A surface that sets charged side chains among prolines, glycines and small nonpolar patches poses a chemical problem: a binder must replace the water around each charge with a suitable partner while fitting closely against groups that offer little but shape. The target here is a cupin domain-containing protein from an unclassified Pseudoxanthomonas, and the binder is an antibody Fv.

Target sequence: MHRNVFLAAGALAIAVSVSSSAQDLVKTAGSGAKVILENDQVRVIELTVAPGKSTGTHTHGDHIIYFLTPGEALLTGPGKKPERRNIPQGHIEWASPVTHDTVNAGSAETRTLIIELKKPES

Starting design: VH: EVKLEESGGGLVQPGGSMKLSCVASGITLSTAESSWVRQSPEKGLEWVAEIDKKSKGSATHYAASVKGRFTISRDDSKSSVYLQMNNLRPEDTGIYYCTTVDDGPDSGDYWGQGTSLTVSS VL: DIVLTQSPASLAVSLGQRATISCRASESINLGGLHVLNWFQQRPGQPPKLLIYAVSNLQSGVPARFSGSGSGTDFSLNIHPMEEDDTAMYFCQQGVGDTTTFGGGTKLEIK

All structures and effects described here are computed, from evaluating the interface in predicted complexes, and none is measured. Antibody residues carry the prefix H: (heavy chain) or L: (light chain) and are numbered sequentially along each chain; unprefixed residues belong to the target. Each trial modifies the template, the best design so far, and is compared with it.

In the starting template, H:Glu50, H:Lys56 and H:Asp103 form salt bridges with Lys81, Glu83 and Lys80, respectively. H:Val101 rests against Gly79 and Lys80, and H:Pro105 against Pro97. L:Leu31, L:Leu34 and L:Val36 cover a patch formed by Leu74, Thr76 and Pro82, while L:Leu50 and L:Tyr53 meet the target loop at Pro78.

Trial 1 combines H:Lys56Glu with L:Tyr53Phe, and predicted binding is weaker. The variant has no reliable pose, so its contacts cannot be read. Reversing the charge in CDR-H2 would set a carboxylate opposite Glu83, while the framework tyrosine lying on Gly77 and Pro78 gives up its hydroxyl. Repulsion is the likelier cause, although the replacements are not tested separately.

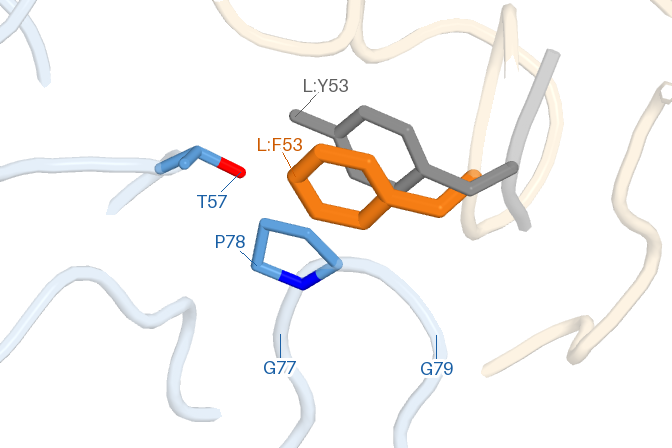
L:Tyr53Phe near Thr57, Gly77, Pro78 and Gly79, with the old side chain in gray, the new one in orange and target residues in blue. Throughout, dashed lines are the polar contacts of just the one model drawn; the description keeps to bonds found in a majority of the models.

In trial 2, H:Asp103Arg and L:Tyr53Ile are together computed to be unfavorable. Again the complex cannot be modelled with confidence. Arginine in CDR-H3 would confront Lys80 with a like charge, and branched isoleucine lacks the flat face that tyrosine presents to Gly77 and Pro78. Either could account for the result.

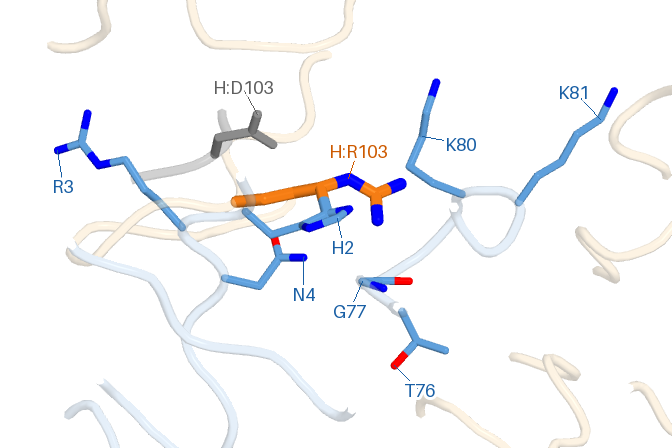
H:Asp103Arg, shown with target residues including Thr76, Gly77, Lys80 and Lys81.

Trial 3 pairs H:Glu50Pro with L:Tyr53Arg and gives a predicted loss. No dependable pose emerges. Proline cannot form the glutamate's salt bridge with Lys81 and may distort the backbone at the start of CDR-H2, while arginine puts a flexible cation where a ring covered Pro78.

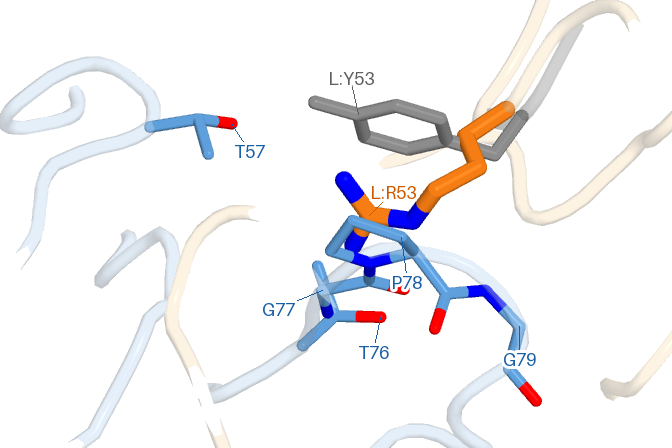
L:Tyr53Arg, laid onto the earlier design's pose, near Thr57, Gly77 and Pro78.

Trial 4 makes the single replacement L:Gly95Asp, which is computed to be unfavorable. This CDR-L3 glycine only grazes Lys81 and Pro82, and the aspartate variant finds no convincing pose. An acid near a lysine looks attractive, but it may be forced to shed its water without reaching the amino group.

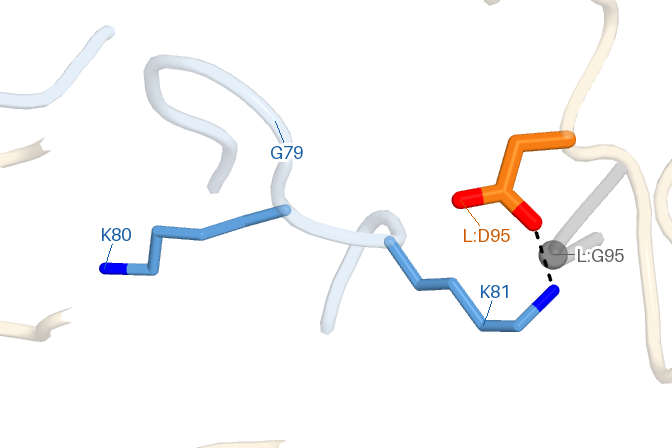
L:Gly95Asp beside Gly79, Lys80 and Lys81.

With L:Gly95Ile in trial 5, predicted binding is stronger. Isoleucine packs against Lys81 and Pro82, and H:Glu33, H:Asp52 and L:Asp98 now form salt bridges with Lys81. Lysine has a hydrocarbon stem as well as a charged tip. Isoleucine plausibly supports the stem and so steadies the tip among the acids, a role aspartate would fill poorly. This variant becomes the template.

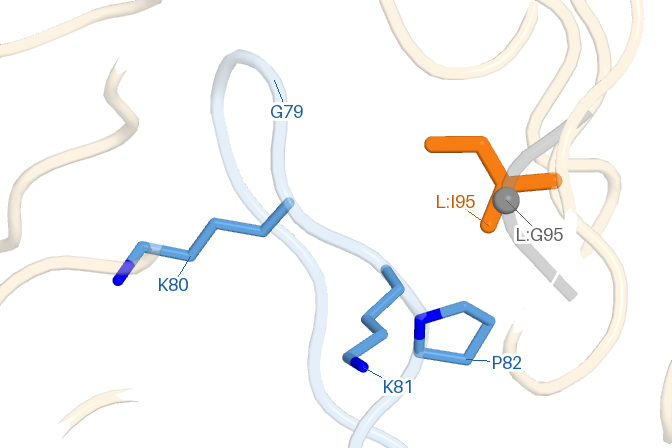
L:Gly95Ile with Gly79, Lys80, Lys81 and Pro82.

Trial 6 introduces H:Pro105Phe, and the result is a predicted loss. The CDR-H3 proline sits against Pro97 and Val98 and makes a backbone hydrogen bond to Thr99; with phenylalanine, the pose becomes uncertain. The larger ring may not fit, or the loop may need proline's conformational restraint.

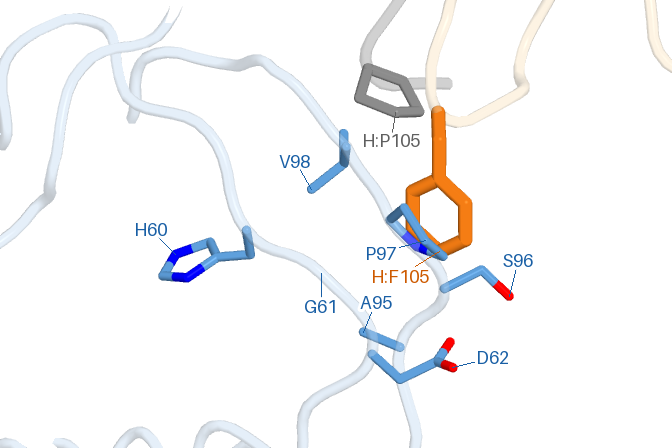
L-shaped or not, the side chain from H:Pro105Phe is laid onto the earlier design's pose, near His60, Ser96, Pro97 and Val98.

In trial 7, H:Asp52Glu and L:Gly97Lys leave predicted binding essentially unchanged. The longer CDR-H2 acid still pairs with Lys81. The CDR-L3 lysine makes no lasting contact where glycine brushed Lys81, and neighboring L:Asp98 loses its salt bridge. That bridge may be worth little when other acids already serve Lys81. The template stays as it is.

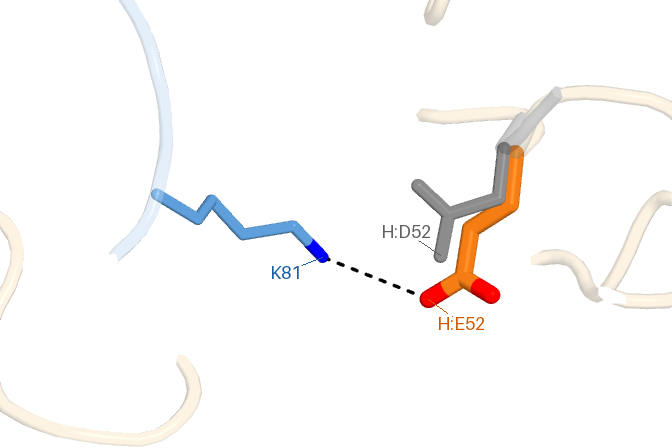
H:Asp52Glu near Lys81, with the old binder laid onto the new pose.

Trial 8 combines L:Gly32Leu with L:Gly97Thr for a predicted gain. In CDR-L1, a glycine that only skims Leu74 and Val103 gives way to a leucine packed against Ala105. Threonine has no persistent target contact, and L:Asp98 again loses its bridge to Lys81. Added nonpolar contact is a reasonable explanation, though the leucine's contribution is not isolated. Both replacements enter the template.

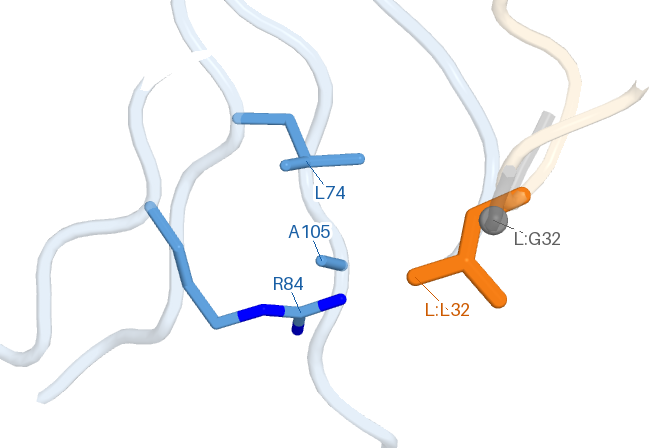
L:Gly32Leu with Leu74, Arg84 and Ala105.

For H:Gly104Ser and L:Leu34Val in trial 9, the combined effect is computed to be favorable. The CDR-L1 side chain shifts from Thr76 and Pro82 to Leu74 and Val103. Serine loses the backbone hydrogen bond that glycine made with Thr99, but H:Pro105 gains packing against Val98, and L:Asn57 against Thr57. A slight reseating of the interface may outweigh the lost bond. Both replacements are carried forward.

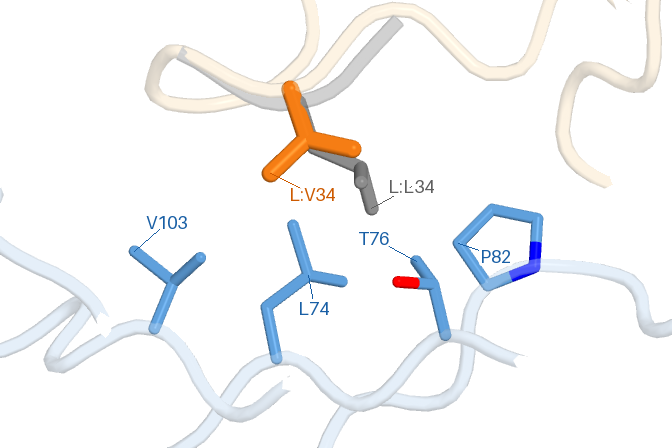
L:Leu34Val among Leu74, Thr76, Pro82 and Val103.

Trial 10 tests H:Glu50Ser with L:Asn57Trp, and predicted binding is much weaker. Serine scarcely reaches Lys81, so the glutamate's salt bridge disappears. Tryptophan in CDR-L2 still lies against Thr57 but lacks the asparagine's hydrogen bond to it. Each replacement removes a polar pairing, and the added bulk appears to be no substitute.

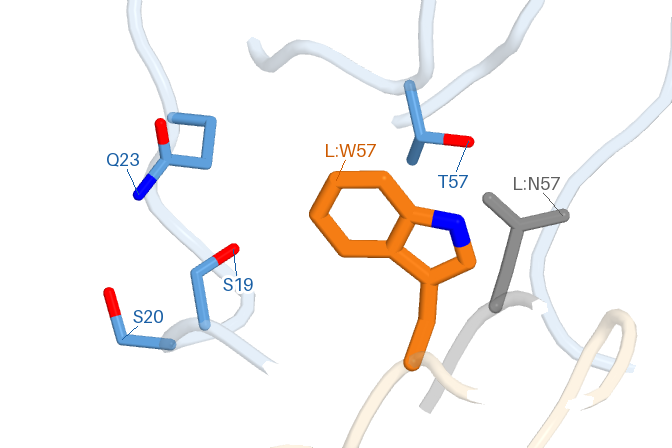
L:Asn57Trp near Ser19, Ser20, Gln23 and Thr57.

In trial 11, H:Pro105Val and L:Val34Asn produce a large predicted loss. The heavy-chain valine still meets Pro97 and Val98 and adds Thr59, but the backbone hydrogen bond to Thr99 is gone. Asparagine only brushes Leu74, Thr76, Asp101 and Val103, in place of firm packing on Leu74 and Val103. H:Asp52 also releases Lys81. A less restrained loop and a polar amide on a nonpolar patch may both contribute.

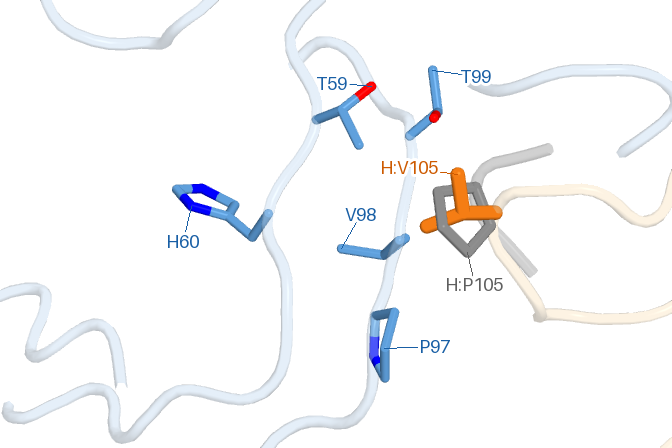
H:Pro105Val with Thr59, His60, Pro97, Val98 and Thr99.

Trial 12 makes H:Asp102Leu and L:Gln59Asn, and predicted binding is stronger. The replaced residues explain little directly: leucine has no stable contact where aspartate grazed Lys80, and asparagine, like glutamine, only skirts Pro78. Within CDR-H3, however, H:Asp103 gains packing against Val98 and H:Ser104 restores the backbone hydrogen bond with Thr99, although H:Asp52 in CDR-H2 loses its bridge to Lys81. The benefit may lie in a better-seated CDR-H3. The template takes both replacements.

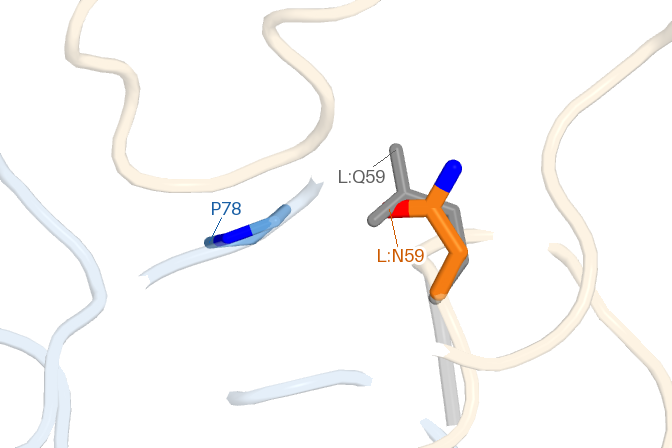
L:Gln59Asn beside Pro78.

L:Leu32Arg, in trial 13, is computed to be roughly neutral. Arginine keeps the contact with Ala105 and forms a salt bridge with Glu72, and H:Asp52 regains Lys81. It also gives up leucine's packing on Leu74 and brings a positive charge close to Arg84. These effects seem to cancel, and the template retains leucine.

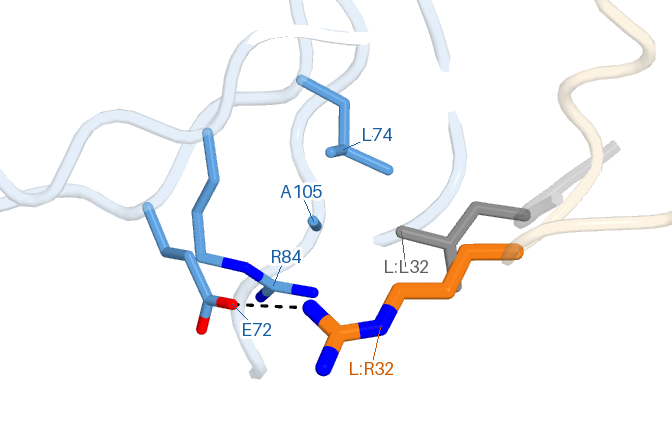
L:Leu32Arg among Glu72, Leu74, Arg84 and Ala105.

Trial 14 combines H:Ser104Asn with L:Tyr53Ser, which is computed to be strongly unfavorable. Asparagine loses the backbone hydrogen bond with Thr99 and merely grazes Pro97. Serine retains Pro78 but leaves Thr57 and Gly77, which the tyrosine also covered. The H:Glu33 bridge to Lys81 and the H:Asp103 contact with Val98 vanish too. New packing by H:Pro105 on Thr59, L:Val36 on Thr76 and L:Ile95 on Lys80 apparently cannot compensate.

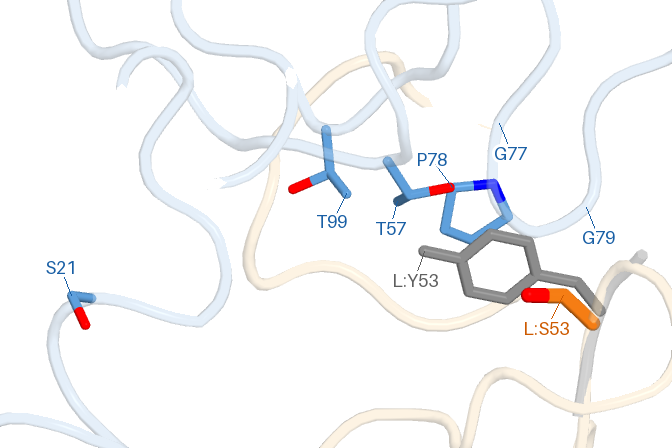
L:Tyr53Ser with target residues including Thr57, Gly77, Pro78 and Gly79.

The best design overall is the template from trial 12, carrying H:Asp102Leu, H:Gly104Ser, L:Gly32Leu, L:Leu34Val, L:Gln59Asn, L:Gly95Ile and L:Gly97Thr. Its interface is modelled with confidence, and its predicted binding is far stronger than that of the starting design.

Final design: VH: EVKLEESGGGLVQPGGSMKLSCVASGITLSTAESSWVRQSPEKGLEWVAEIDKKSKGSATHYAASVKGRFTISRDDSKSSVYLQMNNLRPEDTGIYYCTTVLDSPDSGDYWGQGTSLTVSS VL: DIVLTQSPASLAVSLGQRATISCRASESINLLGVHVLNWFQQRPGQPPKLLIYAVSNLNSGVPARFSGSGSGTDFSLNIHPMEEDDTAMYFCQQIVTDTTTFGGGTKLEIK

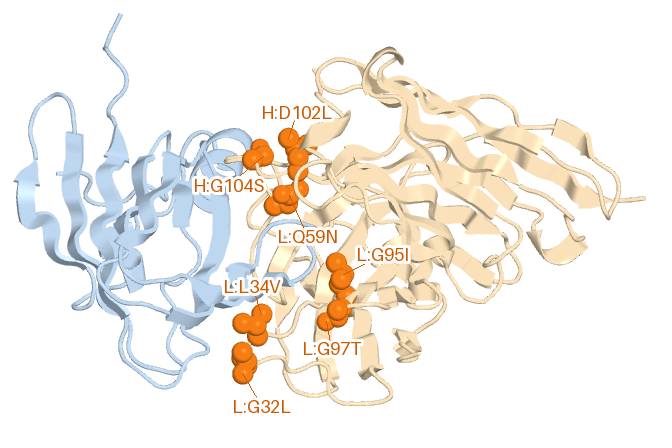
The whole final complex, with the target in pale blue, the binder in pale orange and side chains that differ from the start as orange spheres.

The predictions favor a binder that meets Lys81 with both kinds of chemistry: acids at H:33 and H:50 for its charge, and a branched nonpolar side chain at L:95 for its stem. H:Asp103 and H:Lys56 supply opposite charges to Lys80 and Glu83. Around this center, the preferred design has aliphatic residues at L:31, L:32, L:34 and L:36 over Leu74, Pro82 and Ala105, tyrosine at L:53 across Gly77 and Pro78, and asparagine at L:57 to hydrogen-bond with Thr57. A small residue at H:104 and proline at H:105 let the CDR-H3 backbone meet Thr99.

The clearest things to avoid are aspartate at L:95 and phenylalanine at H:105, each computed to be unfavorable on its own. Paired replacements argue, less directly, against reversing the charges at H:56 and H:103, removing the acid at H:50, placing a polar group at L:34 or replacing L:Tyr53. An added salt bridge offers no predicted advantage when it costs packing and brings a like charge nearby.